Researcher: The target is phosphopantetheine adenylyltransferase, an enzyme of coenzyme A biosynthesis; the sequence shown may be one domain of it: MFRKVVIGGTFNMIHRGHKRILETGLQLAKSAIIGLTSDDFASRFRVEKVIPYEKRRENLEKFLRSIGKPYEIVEIMDSYGIATVDPEIDCIVVSEETLLRAEEINAIRFKKGLEKLTIVVVPILLAEDGKPISADRINSGEIDMEGRVLKR
The starting design is a minibinder of 66 residues: MDINEKFKAMKKELREVLKKNGVEEKDLDNFVLIKNPDGKLKLIIGKGKYEPKPEWIEVVKKYADL

Co-folded model of the target and the binder:
Amino acid sequence: MFRKVVIGGTFNMIHRGHKRILETGLQLAKSAIIGLTSDDFASRFRVEKVIPYEKRRENLEKFLRSIGKPYEIVEIMDSYGIATVDPEIDCIVVSEETLLRAEEINAIRFKKGLEKLTIVVVPILLAEDGKPISADRINSGEIDMEGRVLKR
Amino acid sequence: MDINEKFKAMKKELREVLKKNGVEEKDLDNFVLIKNPDGKLKLIIGKGKYEPKPEWIEVVKKYADL
């Protein structure tokens, strides 16, 4: 069991894919530190509206409390910050889309003389129709937060 | 082949091998890949319900520079 896992994200709308990443991390580790993106950082690369940080934190804490493992939520302004400095972190959870970012974090940790992280890759979950669960599809009304296809 | 294409190909091949080896349909896409700092790979399937066979890990190793 890992000491502390780091998981980063915007968690704008917590869907089944986010839940799997969080649950996987906390099944493998004693505790988690969640890097929750600031409003400014979250909005730079997105076309959809970003819910204010405090609301995203509130929704995230509601879910994390249901898991029942120790956690800490920290605001992050970039994708590297806490993961490249905290020596107590020994694990990072990513999807295939963010795997390269985890390798970059380990290169930085190595240069700083920190322990490299074990990288846990959780595959992107597929919706009922075999396509990826994504926030864009949820926002457009194509699928719900569990990946069920919505038809009207 | 970029990393997304490599991972997609690995998922497809792994799914076929798991199905051939009697892994239940609900578990075929329920796996986690662990890459240790020393480069060793581990595969957890169905939250550990299945003991990984060598041929399953070889599929992942084929794409190991993911």
């Amino acid at each position: 069991m890992f000491r502390k896992v780091v998981i980063g994200g915007t968690f704008n709308m917590i869907h089944r894919g986010h839940k799997r990443i969080l649950e996987t991390g906390l099944q493998l580790a004693k505790s988690a530190i969640i890097g929750l993106t600031s409003d400014d950082f979250a909005s730079r690369f997105r076309v959809e509206k970003v819910i204010p940080y405090e609301k995203r934190r509130e929704n995230l804490e509601k879910f994390l409390r249901s898991i029942g493992k120790p956690y800490e939520i920290v605001e992050i302004m970039d994708s590297y910050g806490i993961a490249t400095v905290d020596p107590e972190i020994d694990c990072i959870v990513v999807s295939e889309e963010t795997l390269l970012r985890a390798e970059e974090i380990n290169a930085i940790r190595f240069k700083k003389g920190l322990e490299k992280l074990t990288i846990v890759v959780v595959p992107i979950l597929l919706a009922e129709d075999g396509k990826p669960i994504s926030a864009d599809r949820i926002n457009s009304g194509e699928i719900d937060m569990e990946g069920r296809v919505l038809k009207r | 082949m970029d990393i997304n294409e490599k991972f997609k190909a690995m998922k497809k091949e792994l799914r076929e091998v798991l199905k051939k080896n009697g892994v239940e349909e609900k578990d075929l896409d329920n796996f986690v890949l662990i890459k240790n700092p020393d480069g060793k790979l581990k595969l957890i399937i169905g939250k550990g319900k299945y003991e990984p066979k060598p041929e399953w890990i070889e599929v992942v190793k084929k794409y190991a520079d993911l």
Where does the binder sit, and how firm is the evidence?

Modeller: It lies against target helix residues such as R20, T24, L99, L100 and E103, the strand from T118 to V122, and nearby loops holding E96, E97, K116 and P123. The binder uses its first helix and first strand. Nothing here has been tested at the bench: the structures and every effect on binding are computed, so whether any design really binds is unknown. The starting design is the first reference.

Researcher: The first step pairs N36 to L with I44 to V. Both binder residues are on strands; N36 grazes the target's T118 and I44 grazes L28. What happens?

Modeller: Predicted binding stays about level, so the reference is unchanged. L36 still only grazes T118, and V44 has no steady contact. Both positions probably sit too far out on the edge for these swaps to matter much.

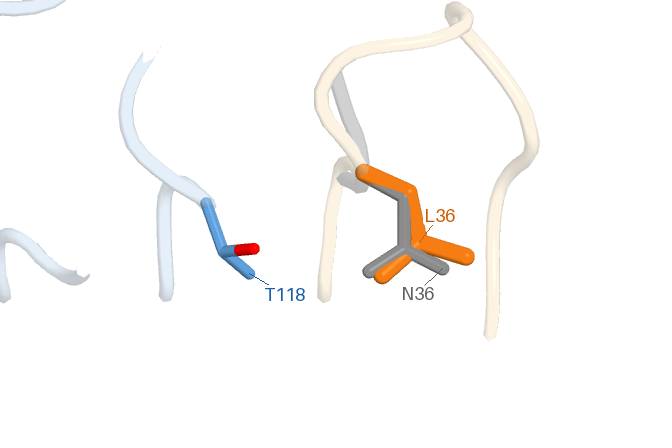
Binder mutation N36 to L, with the old side chain in gray, the new one in orange and target residue T118 in blue. Each close-up shows one of several predicted models, with close polar atoms joined by dashes; the text goes by what most predictions agree on, which may be fewer bonds.

Researcher: Next, D2 to S and N4 to L, both near the binder's start. D2 has no steady contact, while N4, on the first helix, brushes the target's E96 and E97.

Modeller: This version is expected to be a stronger binder and becomes the reference. L4 now rests against E96 and E97, while S2 still contacts nothing steadily. A greasy side chain can cover the carbon parts of those glutamates better than a small polar one, which may explain the gain, though the two mutations are not separated.

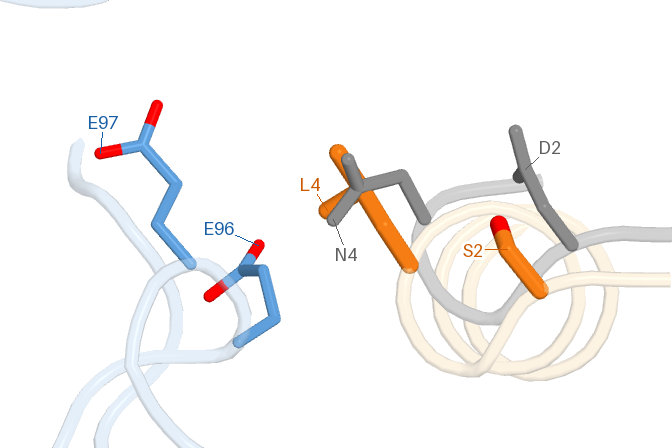
Binder mutations N4 to L and D2 to S, with target residues E96 and E97.

Researcher: The next step takes F7 to L and K35 to Q. F7, on the helix, sits against the target's E96, V121 and P123. K35, on the first strand, forms a salt bridge with E103 and a backbone pairing with I119.

Modeller: The modelled interaction gets far weaker, and the reference stays. L7 keeps only E96; Q35 keeps the backbone pairing but loses the salt bridge, since glutamine carries no charge. Losing an aromatic ring and a charge together is a plausible cause, but this step cannot divide the blame.

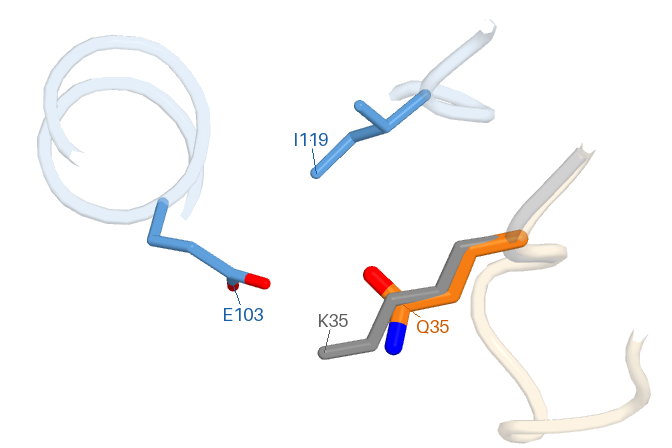
Binder mutation K35 to Q, with target residues E103 and I119.

Researcher: Now F7 to Y alone. That keeps the ring and adds a hydroxyl, at a position touching the target's E96, V121 and P123.

Modeller: It is expected to be a weaker binder, so F7 stays in the reference. Y7 touches E96, L99 and V121 but no longer P123. Nearby, the binder's L4 loses E97 and F31 loses P123. The extra polar group is probably unwelcome among these mostly greasy neighbours.

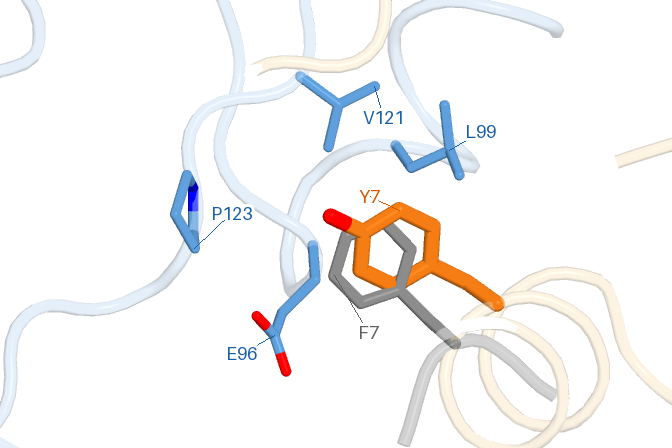
Binder mutation F7 to Y, with target residues E96, L99, V121 and P123.

Researcher: N30 to A comes with K35 to I. N30, in the loop before the first strand, hydrogen-bonds to the target's R20; K35 has its salt bridge with E103 and its backbone pairing with I119. Does this pair matter?

Modeller: Little changes in predicted binding, and the reference is kept. A30 merely skims R20, and I35 keeps the backbone pairing without the salt bridge. The binder's D29 picks up a backbone hydrogen bond to R20, which may offset part of the loss. The E103 salt bridge therefore looks helpful at most, not proven essential.

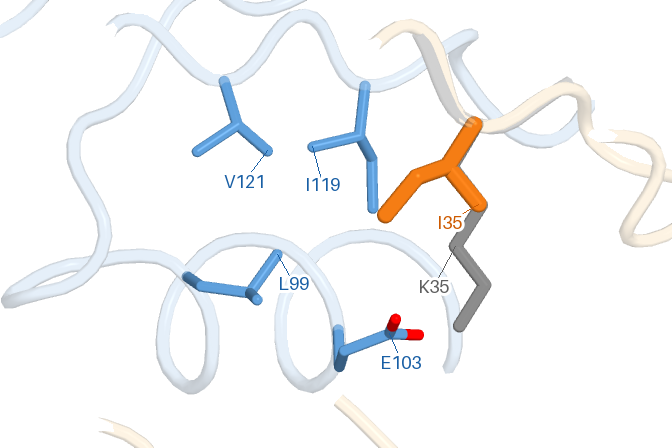
Binder mutation K35 to I, with target residues L99, E103, I119 and V121.

Researcher: At the same loop position, N30 to D is joined by D65 to G near the binder's end. N30 hydrogen-bonds to the target's R20; D65 has no steady contact.

Modeller: The modelled interaction gets stronger, and this design takes over as the reference. D30 forms a salt bridge with R20, while G65 still touches nothing steadily. Opposite charges meeting at R20 fit the gain, although D65 to G is never tested apart from it.

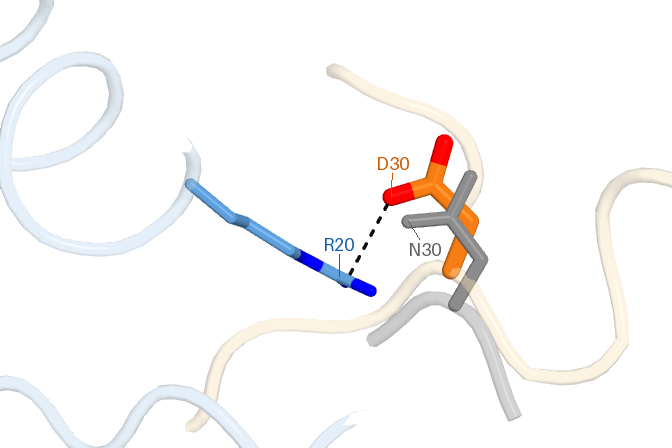
Binder mutation N30 to D, with target residue R20.

Researcher: F7 to L returns, this time with L66 to V. F7 contacts the target's E96, V121 and P123, and L66, the binder's last residue, grazes L99.

Modeller: This is expected to be a much weaker binder; the reference holds. L7 reaches E96 and L99 but not V121 or P123, V66 has no steady contact, and the binder's L4 lets go of E96. Leucine is smaller than phenylalanine and has no ring, so it probably covers this patch less well. Both steps with L7 fall far short, yet each carries a second mutation.

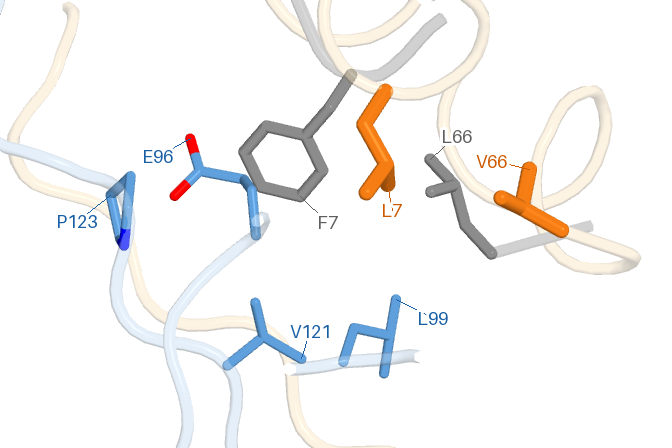
Binder mutations F7 to L and L66 to V, with target residues E96, L99, V121 and P123.

Researcher: Next are L18 to F, on the helix but without steady target contact, and N36 to K, on the strand where N36 skims the target's T118.

Modeller: Predicted binding is roughly even, and nothing is carried forward. F18 makes no steady contact and K36 still only skims T118, though the binder's P37 now also touches L117. Position 36 has now taken both a greasy and a charged residue without clear effect, which suits a site on the rim.

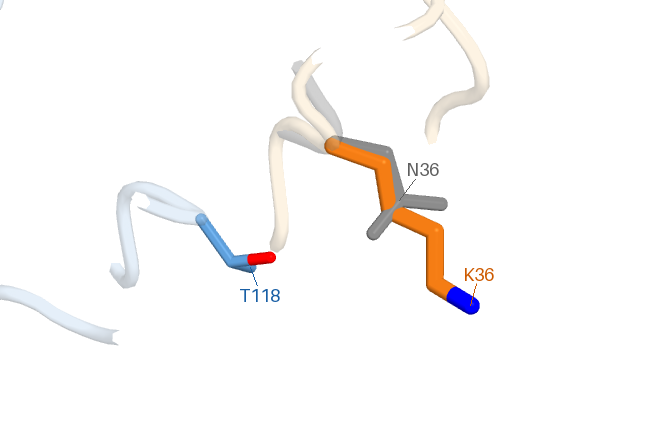
Binder mutation N36 to K, with target residue T118.

Researcher: L33 to N and P37 to E come together. L33, on the first strand, pairs backbone to backbone with the target's V121; P37, in the loop after it, rests against K116 and T118.

Modeller: A far weaker binder is expected, so the reference remains. The model cannot place this variant reliably, so there are no new contacts to trust. A polar side chain at 33 may fit badly beside the target's greasy strand, but P37 to E could contribute as well.

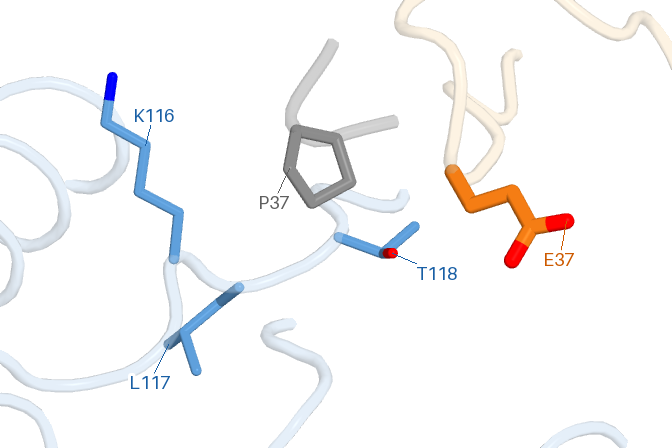
Binder mutation P37 to E, laid onto the earlier design's pose, with target residues K116, L117 and T118.

Researcher: Then F31 to K with L33 to E, both on the first strand. F31 sits against the target's P123 and has a backbone hydrogen bond to R20; L33 has its backbone pairing with V121.

Modeller: The modelled interaction gets much weaker, and the reference stands. Again the placement is too uncertain to read contacts. Putting two charges where greasy side chains were is the likely problem, with the share of each unknown.

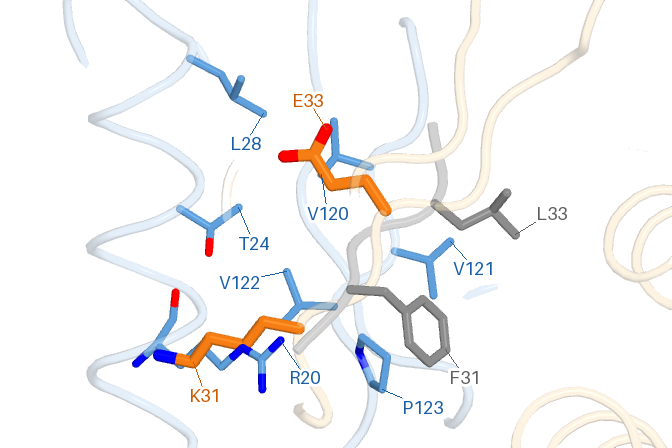
Binder mutations F31 to K and L33 to E, laid onto the earlier design's pose, with target residues R20, T24, L28, V120, V121, V122 and P123.

Researcher: What about L33 to D on its own, at the strand position paired with the target's V121?

Modeller: On its own it is still expected to be a far weaker binder, and L33 is retained. No dependable placement emerges here either. This single mutation isolates the position: a negative charge at 33 is predicted to be very costly, probably because the surroundings are greasy.

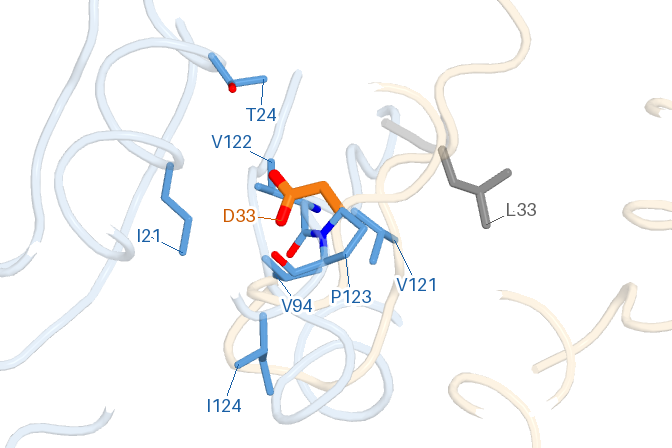
Binder mutation L33 to D, laid onto the earlier design's pose, with target residues I21, T24, V94, V121, V122, P123 and I124.

Researcher: Beside it on the strand, V32 to A. V32 rests against the target's T24.

Modeller: The variant is expected to be a stronger binder and becomes the new reference. A32 makes only light contact with T24, V120 and V121, while the binder's D29 gains a backbone hydrogen bond to R20. That bond also appeared in steps that brought no gain, so it cannot be the whole answer. Perhaps the smaller side chain eases a tight fit, but the contacts do not settle it.

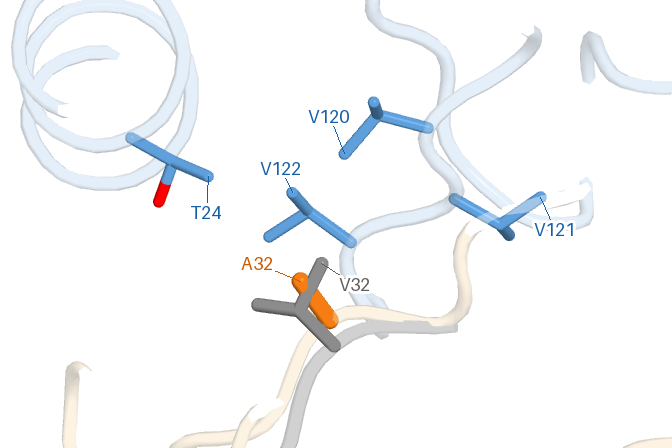
Binder mutation V32 to A, with target residues T24, V120, V121 and V122.

Researcher: K47 to E reverses a charge in a binder loop. K47 touches the target's Q27 and has a backbone hydrogen bond to it.

Modeller: The prediction barely moves, so K47 stays in the reference. E47 swaps the Q27 contacts for a salt bridge with R20, and D29 loses its backbone bond to R20. One favourable charge pair may simply balance what is given up.

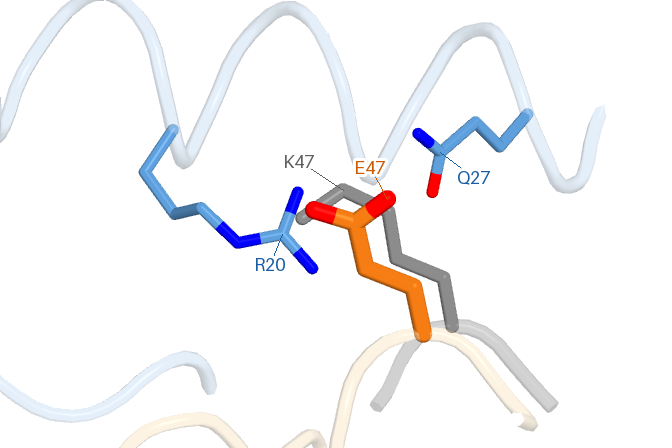
Binder mutation K47 to E, with target residues R20 and Q27.

Researcher: Back on the helix, L4 to I. L4 rests against the target's E96 and E97.

Modeller: The two are predicted to bind about equally well, and L4 is kept. I4 holds on to E97 but not E96. Isoleucine is as greasy as leucine and similar in size, which probably explains the small effect.

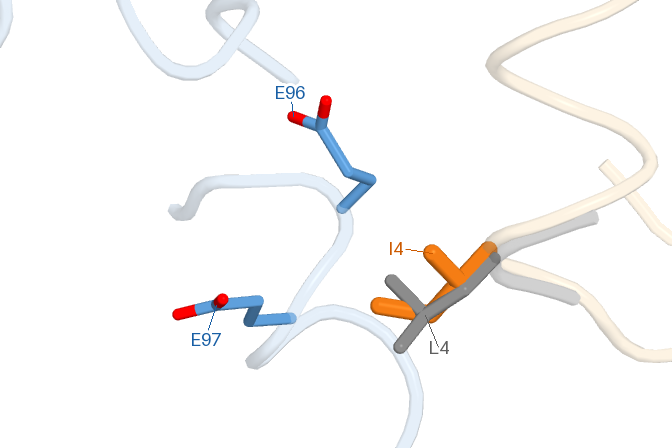
Binder mutation L4 to I, with target residues E96 and E97.

Researcher: The next pair is I44 to T, on the second strand, and L66 to K, at the binder's end. I44 grazes the target's L28 and L66 grazes L99.

Modeller: The modelled interaction gets far weaker, leaving the reference in place. Neither T44 nor K66 has a steady contact, while the binder's I34 gains one with V120. Such light contacts do not explain so large a drop, and the step cannot say which mutation is responsible.

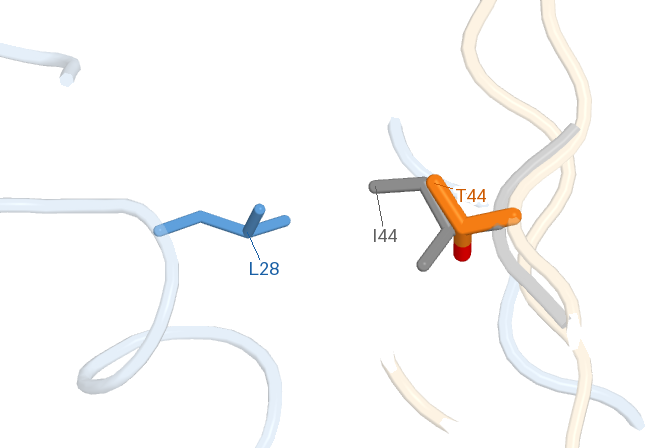
Binder mutation I44 to T, with target residue L28.

Researcher: F31 to V now, on the first strand, where F31 sits against the target's P123.

Modeller: It is expected to be a weaker binder, so F31 remains. V31 makes only glancing contact with R20, V121, V122 and P123, and the binder's I3 shifts from L100 to L99. Valine is greasy but smaller and lacks the ring, so it probably covers P123 less well.

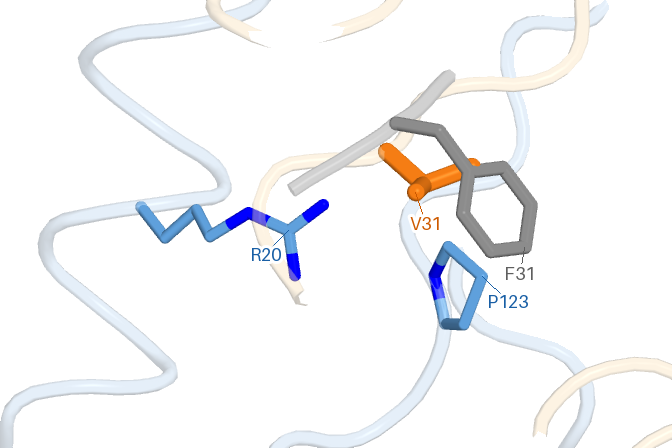
Binder mutation F31 to V, with target residues R20 and P123.

Researcher: And L33 to Y with K35 to R? Both are on the first strand: L33 pairs with the target's V121, and K35 pairs with I119 and bridges to E103.

Modeller: Much weaker binding is predicted, and the reference is unchanged. Yet both backbone pairings and the salt bridge survive, and Y33 adds contact with V121. On the helix, I3 moves from L100 to E96, F7 also touches I124, and L4 leaves E96 and E97 for P132. The bulkier tyrosine may push the helix out of place, but the contacts alone do not prove it.

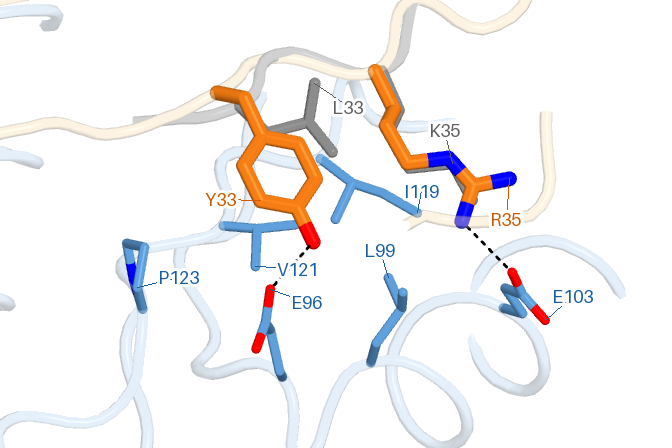
Binder mutations K35 to R and L33 to Y, with target residues E96, L99, E103, I119, V121 and P123.

Researcher: Which design stands at the end?

Modeller: The reference set by V32 to A, which also carries D2 to S, N4 to L, N30 to D and D65 to G. It is expected to be a far stronger binder than the starting design: MSILEKFKAMKKELREVLKKNGVEEKDLDDFALIKNPDGKLKLIIGKGKYEPKPEWIEVVKKYAGL

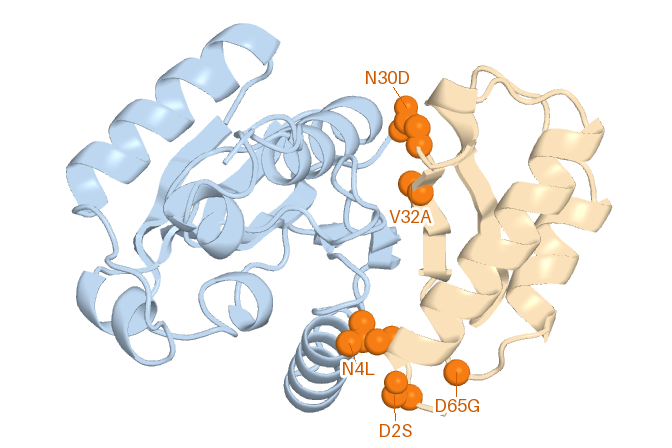
The whole final complex, with the target in pale blue, the binder in pale orange and the side chains that differ from the start as orange spheres.

Researcher: So what does this target want from a binder?

Modeller: The predictions favor a greasy helix face and a greasy strand, with charges kept for the edges. At 7, phenylalanine does best: tyrosine alone weakens the prediction, and leucine appears only in poor pairs. At 4, leucine or isoleucine suits the surface by E96 and E97. At 31, keep phenylalanine against P123; valine is weaker. At 33, keep leucine: aspartate alone is very costly, and asparagine, glutamate and tyrosine all fail in company. At 32, small alanine is preferred to valine.

Researcher: And the charges?

Modeller: An acid at 30 suits R20, though its gain came alongside D65 to G. Lysine at 35 can bridge to E103, but isoleucine there, paired with N30 to A, cost little. Positions 36 and 47 look tolerant. Avoid charge at 33, and be wary of P37 to E, I44 to T and L66 to K, whose separate effects remain unknown.